# Side-chain recognition between a minibinder and a plasmid stabilisation protein

The starting design is a helical minibinder of 81 residues, set against a bacterial plasmid stabilisation system protein.

Target sequence: MEIKWLRKAAANLEAEYFYIAQDDPQAASQFVDEVQRLTELLPQQPAMGRPGRVPGTRELVLTHYPYIIPYRAKDNMIQILRVFHTHRRLPSKW

Starting binder sequence: MSKVSKLTELVYNFIVRKLKRAGKKLQYVDVIFYFLEALKEPEIKKLLKELMKKGLTPEDLAKLVMEMDKEKGEFTRLLNQ

Predicted starting complex, target first:
């Protein structure tokens, strides 16, 4: 099972890294390491996230960071849809 | 070569090496992950810390790396294989 990052998800990750890194480069690095670690588990555990707000999606909730990672398991593939800060408005569709 | 240009080239070349050796189907997010991995390398980390004291941001560096790829084209070539 493959992992595909939507272009917006990659852009989200990059933007959030730089936002955190302005004040704490080590925390920003740890954040990305955790995102990478969790998303790499999804091919073996596609149901590990909670049911998402959008039908057909699930969400990884990062315990140490105020972020969620909406994703979808479809066509023998994990699609990473977004990387969102939990205090921001979340869209009703992806 | 200025210190900024040296840093940019070190990071660029690191990413190119990682993309060539990845052994998997490549995506743009891999460029981001390898960029961040490059920033952990001792020589790069030291030079980046020095230049950040002079006002360079990691985001500035990322833009410079992407500008270098517009000229050299290695990320584009490797991602399209």
């Amino acid at each position: 099972m493959e992992i595909k990052w939507l272009r917006k998800a990659a852009a989200n990750l990059e933007a959030e890294y730089f936002y955190i890194a302005q004040d704490d480069p080590q925390a920003a690095s740890q954040f990305v390491d955790e995102v990478q670690r969790l998303t790499e588990l999804l091919p073996q555990q596609p149901a590990m996230g909670r049911p998402g707000r959008v039908p057909g999606t699930r969400e990884l909730v990062l315990t140490h960071y105020p972020y969620i990672i909406p994703y979808r398991a479809k066509d023998n593939m994990i699609q990473i849809l977004r990387v969102f800060h939990t205090h921001r408005r979340l869209p009703s569709k992806w | 070569m200025s210190k900024v240009s040296k840093l940019t080239e070190l990071v660029y070349n690191f990413i190119v090496r990682k993309l060539k050796r990845a052994g998997k189907k490549l995506q743009y997010v891999d460029v981001i992950f390898y960029f961040l991995e490059a920033l952990k390398e001792p020589e790069i980390k030291k030079l980046l810390k020095e230049l950040m004291k002079k006002g360079l941001t990691p985001e500035d560096l990322a833009k410079l790396v992407m500008e270098m790829d517009k000229e050299k084209g290695e990320f584009t070539r490797l991602l399209n294989q």

All structures and binding effects described here are computed predictions, not experimental findings.

The binder lays helix 2 across the target, where Val29, Ile32, Phe33, Phe35 and Leu36 meet a largely nonpolar surface that includes target Trp5, Ala10, Leu13, Tyr17, Phe18 and Val32. Further along that helix, Lys40 pairs with target Asp33. Gln27, in the preceding loop, reaches the backbone of a target strand, while Pro58, Glu59 and Ala62 of binder helix 4 gather around target Phe18.

Each round makes substitutions in the parent, meaning the best design so far.

## Round 1: V29F/K40N

The binder with V29F/K40N is predicted to be a far weaker hit than the parent. In the parent, Val29 rests against target Trp5 and Ala10, and Lys40 forms a salt bridge with target Asp33. The variant cannot be placed reliably, so its contacts are unknown. Crowding by the ring and loss of the charge pair are both plausible causes.

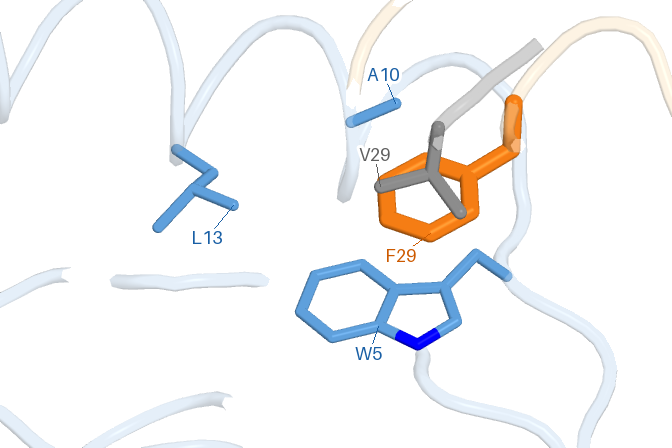
V29F is shown beside target Trp5, Ala10 and Leu13, with the old side chain gray, the new one orange and the target residues blue. These views use one predicted model apiece and draw its polar contacts as dashes; the text counts only contacts that most of the models share.

## Round 2: Q27H

The computed effect of Q27H on binding is strongly unfavorable. Binder Gln27 hydrogen-bonds to the backbone of target Ile3 and Trp5 and lies against Lys4 between them. Histidine trades all this for a hydrogen bond to target Glu2. Glutamine's flexible arm ends in an amide that both donates and accepts hydrogen bonds, which probably matches the strand edge in a way the ring cannot.

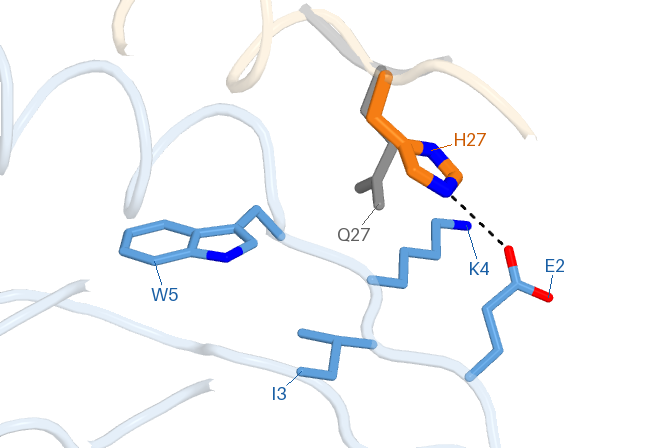
Q27H is shown with target Glu2, Ile3, Lys4 and Trp5.

## Round 3: Q27D/E59K

Against the target, the Q27D/E59K variant is predicted to perform worse than the parent. Binder Asp27 keeps a backbone hydrogen bond to target Trp5 but loses Ile3 and Lys4. On helix 4, Lys59 touches target Phe18 as glutamate did. The shorter aspartate, which lacks a donor, is a likely cause, although the two substitutions are not separated.

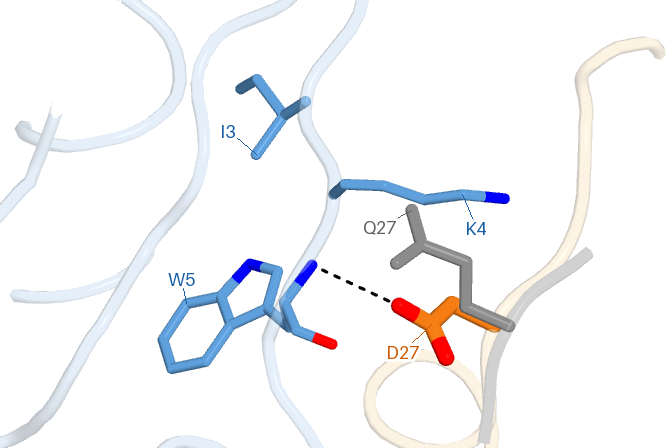
Q27D is shown with target Ile3, Lys4 and Trp5.

## Round 4: Q27F/A62R

After Q27F/A62R, the binder is expected to hold the target far more loosely than the parent does. The binder's Phe27 ring cannot replace the strand hydrogen bonds and only grazes target Glu2. Arg62 on helix 4 stays against target Phe18 and adds packing and a salt bridge with target Glu14. The lost backbone bonds may outweigh anything that pairing offers.

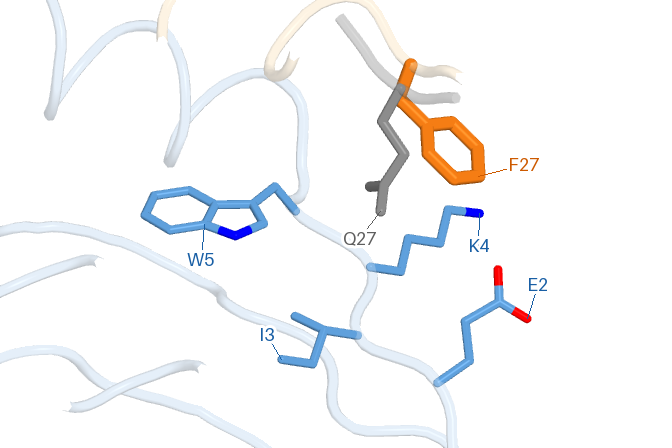
Q27F is shown with target Glu2, Ile3, Lys4 and Trp5.

## Round 5: K25E

With K25E, the binder is a comparable hit to the parent in the predictions. Lys25, in the binder loop, makes only glancing contact with target Glu2. Glutamate gains a salt bridge to target Lys4 but sits near the like charge of Glu2, so attraction and repulsion may cancel. The substitution is not kept.

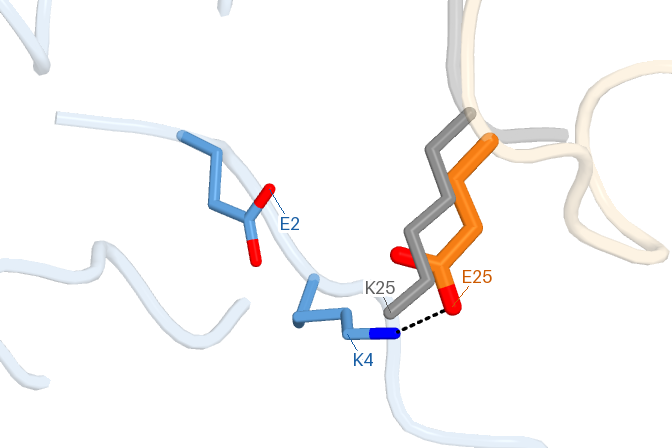
K25E is shown with target Glu2 and Lys4.

## Round 6: K40N/E59F

K40N/E59F has an unfavorable predicted effect on binding. Binder Asn40, short and neutral, loses the salt bridge to target Asp33 and finds no lasting partner, while Phe59 preserves the contact with target Phe18. The missing charge pair is the simplest explanation, though the phenylalanine may contribute.

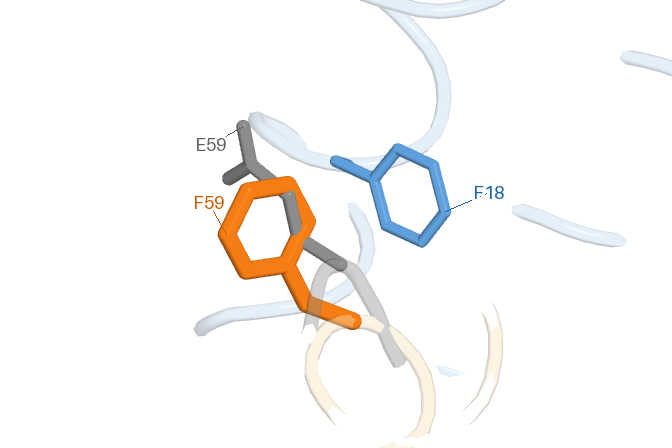
E59F is shown with target Phe18.

## Round 7: K25I/F35Y

The K25I/F35Y variant is modelled as performing far worse against the target than the parent. The parent's Lys25 hardly reaches target Glu2, whereas its Phe35 lies against target Phe18. No dependable arrangement emerges for the variant. A tyrosine hydroxyl could be costly in a nonpolar contact, but an effect of isoleucine on the loop cannot be excluded.

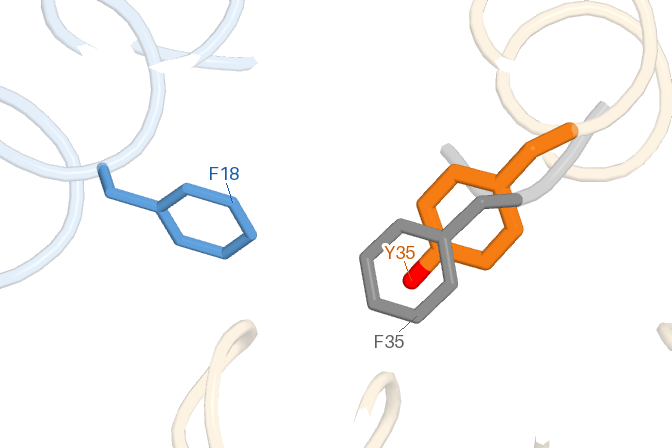
F35Y is shown with target Phe18.

## Round 8: P58I

After P58I, the binder is predicted to hold the target more tightly than the parent does. Pro58 on helix 4 touches target Phe18, while isoleucine reaches target Tyr17 and Pro25. Its branched side chain projects further than the proline ring and probably covers this nonpolar patch better. P58I is carried forward into the new parent.

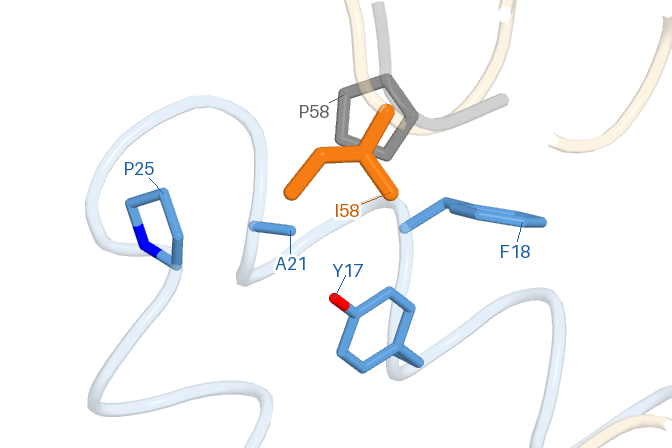
P58I is shown with target Tyr17, Phe18, Ala21 and Pro25.

## Round 9: E59D

The binder with E59D is computed to be a weaker hit than the parent. Both acids lie against target Phe18, so the contacts alone do not explain the difference. Glutamate's extra methylene may give the ring more surface to rest on.

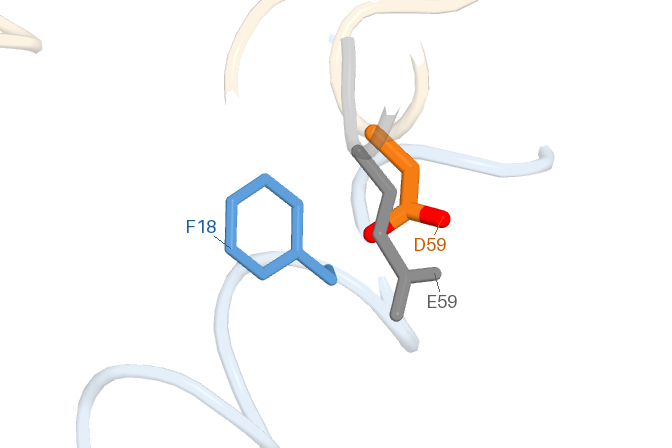
E59D is shown with target Phe18.

## Round 10: F33N/E59Y

The predicted effect of F33N/E59Y on binding is strongly unfavorable. In the parent, Phe33 nestles among target Trp5, Leu13, Val32 and Gln36, and Glu59 touches target Phe18. How the variant would sit remains uncertain. A small polar asparagine would presumably fill the mostly hydrophobic pocket poorly, though its effect is not separated from that of the tyrosine.

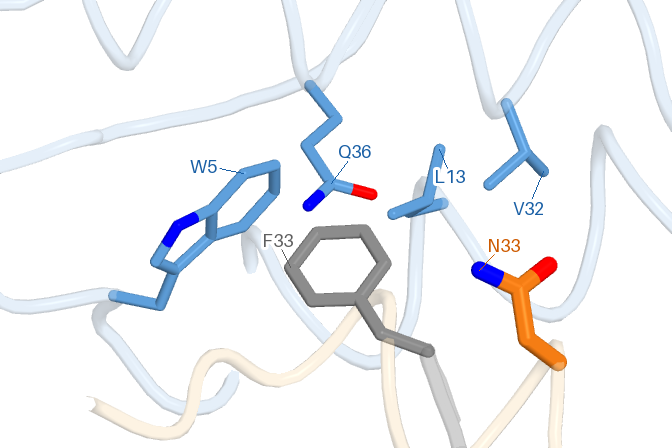
F33N is shown with target Trp5, Leu13, Val32 and Gln36.

## Round 11: F33L/A62I

Against the target, the F33L/A62I variant is expected to perform far worse than the parent. Binder Leu33 retains only target Gln36, losing Trp5, Leu13 and Val32. On helix 4, Ile62 meets target Phe18 as alanine did, but Ile58 loses target Pro25. The pocket seems to need the size and shape of a ring, although added bulk at position 62 could also disturb the fit.

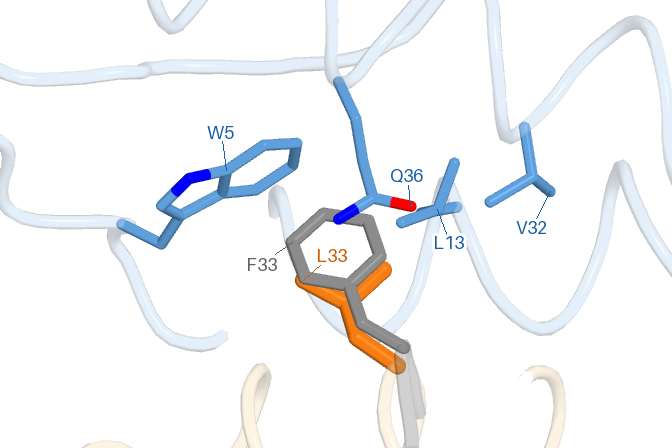
F33L is shown with target Trp5, Leu13, Val32 and Gln36.

## Round 12: K40F

After K40F, the modelled hold on the target is far looser than the parent's. Phenylalanine rests on target Ser29 in place of the salt bridge to Asp33, and binder Ile58 again loses target Pro25. This single substitution suggests that nonpolar contact is a poor exchange for the charge pair here.

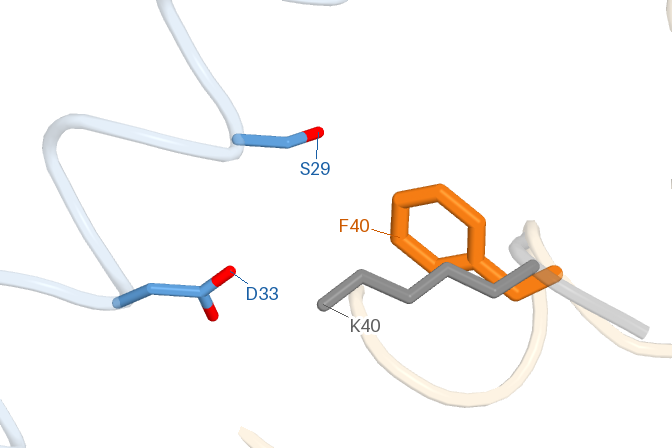
K40F is shown with target Ser29 and Asp33.

## Round 13: R21G/L36V

The binder with R21G/L36V is predicted to be a far stronger hit than the parent. Position 21 on helix 1 has no persistent target contact as either arginine or glycine. Binder Val36 keeps leucine's contacts with target Tyr17 and Val32 and adds Ser29. Nearby, binder Ile32 gains target Glu14, and binder Phe35 gains target Tyr17.

The shorter valine may let helix 2 settle closer, though this round alone cannot divide the credit. Both substitutions join P58I in the new parent.

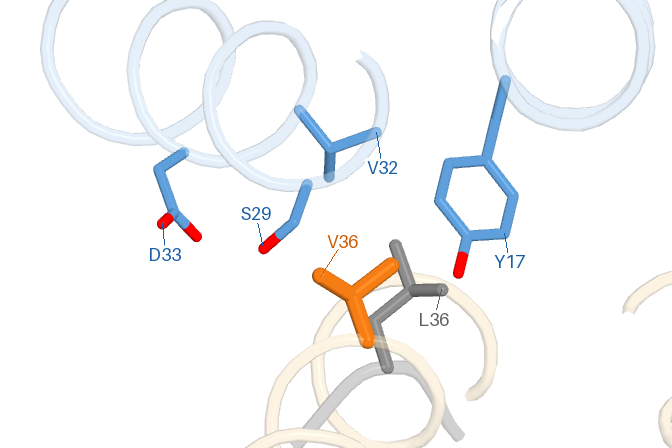
L36V is shown with target Tyr17, Ser29, Val32 and Asp33.

## Round 14: E59K/A62F

E59K/A62F has essentially no computed effect on binding. Both binder positions stay against target Phe18, and Phe62 also reaches target Glu14. This side of helix 4 appears to tolerate a reversed charge and extra bulk, unless the two effects offset each other. The parent is retained.

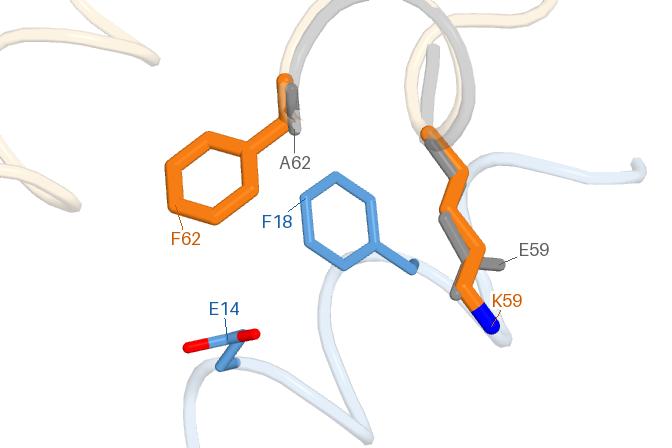
A62F and E59K are shown with target Glu14 and Phe18.

## Round 15: V29L/M52L

The V29L/M52L variant is predicted to perform worse against the target than the parent. Binder Leu29 touches target Trp5 as valine does, but binder Phe33 loses its own contact with that ring. Position 52 on helix 3 only brushes target Pro25 before and after. Leucine at 29 may disturb the packing around Trp5, although it is not tested alone.

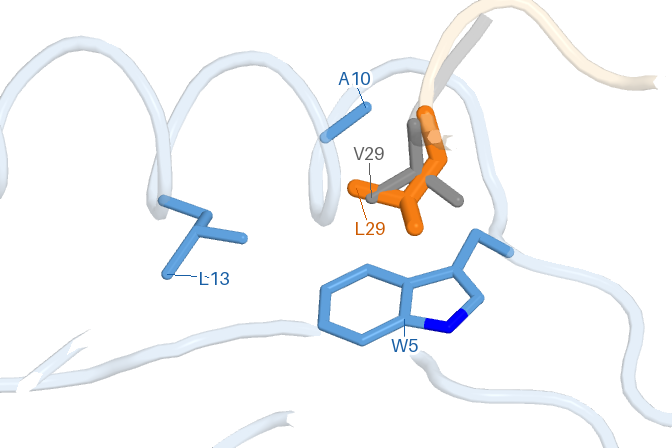
V29L is shown with target Trp5, Ala10 and Leu13.

## Round 16: V29I

After V29I, the binder is expected to hold the target about as tightly as the parent does. Val29 in this parent touches only target Trp5, and isoleucine adds target Ala10 without evident benefit. Both side chains branch at the beta carbon, which may explain their equivalence. Valine stays.

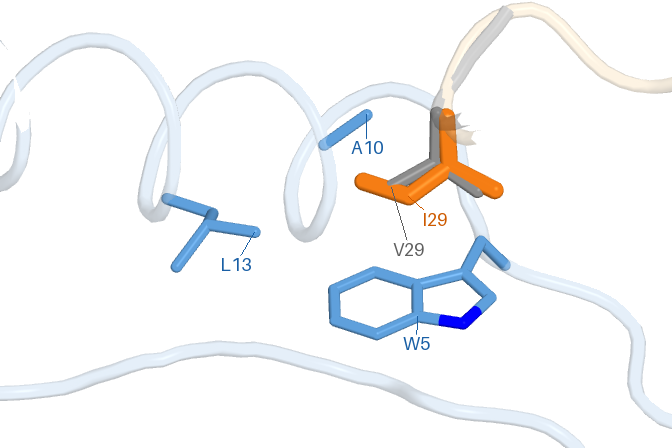
V29I is shown with target Trp5, Ala10 and Leu13.

## Round 17: V36L

The binder with V36L is computed to be a far weaker hit than the parent. Leucine keeps target Tyr17 and Val32 but loses Ser29, and the losses spread along helix 2. Binder Tyr28 gives up a hydrogen bond to target Glu14, binder Ile32 parts from the same residue, and binder Phe35 leaves target Tyr17.

Because binder Gly21 remains, this reversal isolates position 36 and points to valine as the main source of the gain in round 13. The longer leucine probably props the helix away from the target.

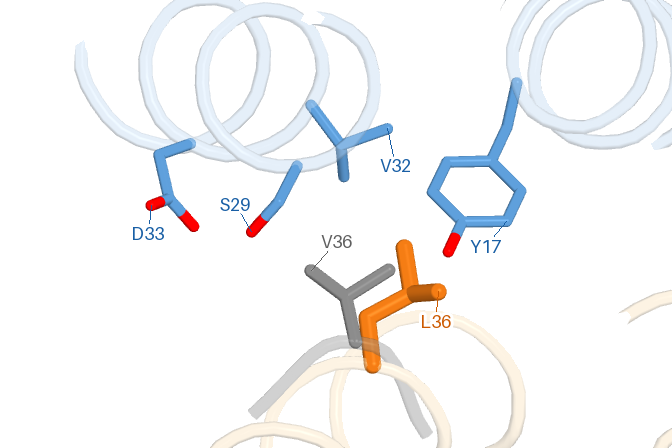
V36L is shown with target Tyr17, Ser29, Val32 and Asp33.

## What the target wants from a binder

The best design of the series is the round 13 variant, carrying R21G/L36V/P58I. It is predicted to bind far better than the starting design, and its interface is modelled with confidence.

Final binder sequence: MSKVSKLTELVYNFIVRKLKGAGKKLQYVDVIFYFVEALKEPEIKKLLKELMKKGLTIEDLAKLVMEMDKEKGEFTRLLNQ

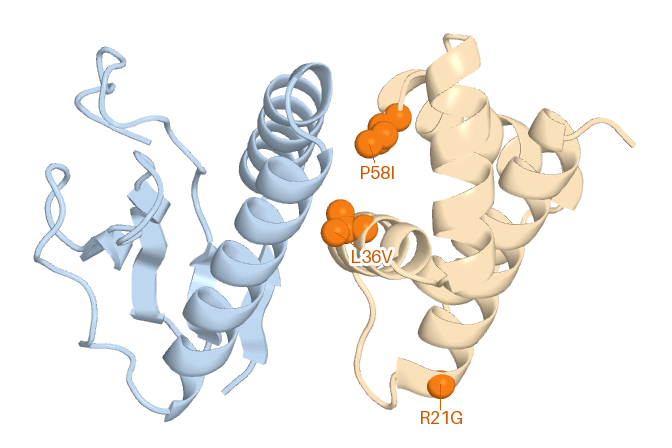
The whole final complex is shown with the target pale blue, the binder pale orange and the side chains that differ from the start as orange spheres.

The predictions favor a closely fitted nonpolar face on binder helix 2, with each side chain sized to its site. Position 33 suits a phenylalanine in the pocket formed by target Trp5, Leu13, Val32 and Gln36. Position 29 suits valine or isoleucine beside target Trp5. Position 36 suits a compact valine, which appears to let binder Tyr28 and Ile32 reach target Glu14, and binder Phe35 reach target Tyr17. On helix 4, isoleucine at 58 extends this face, covering target Tyr17, Phe18, Ala21 and Pro25 in the final model.

Polar contacts are favored at both ends of helix 2: glutamine at binder position 27 for the target's strand backbone, and lysine at 40 for target Asp33. Binder positions 25, 59 and 62 allow some variation, although aspartate at 59 is disfavored.

The predictions argue against replacing binder Gln27 or Lys40, or lengthening Val36 to leucine. On the less direct evidence of paired substitutions, they also discourage a smaller side chain at 33, leucine or phenylalanine at 29, and tyrosine at 35.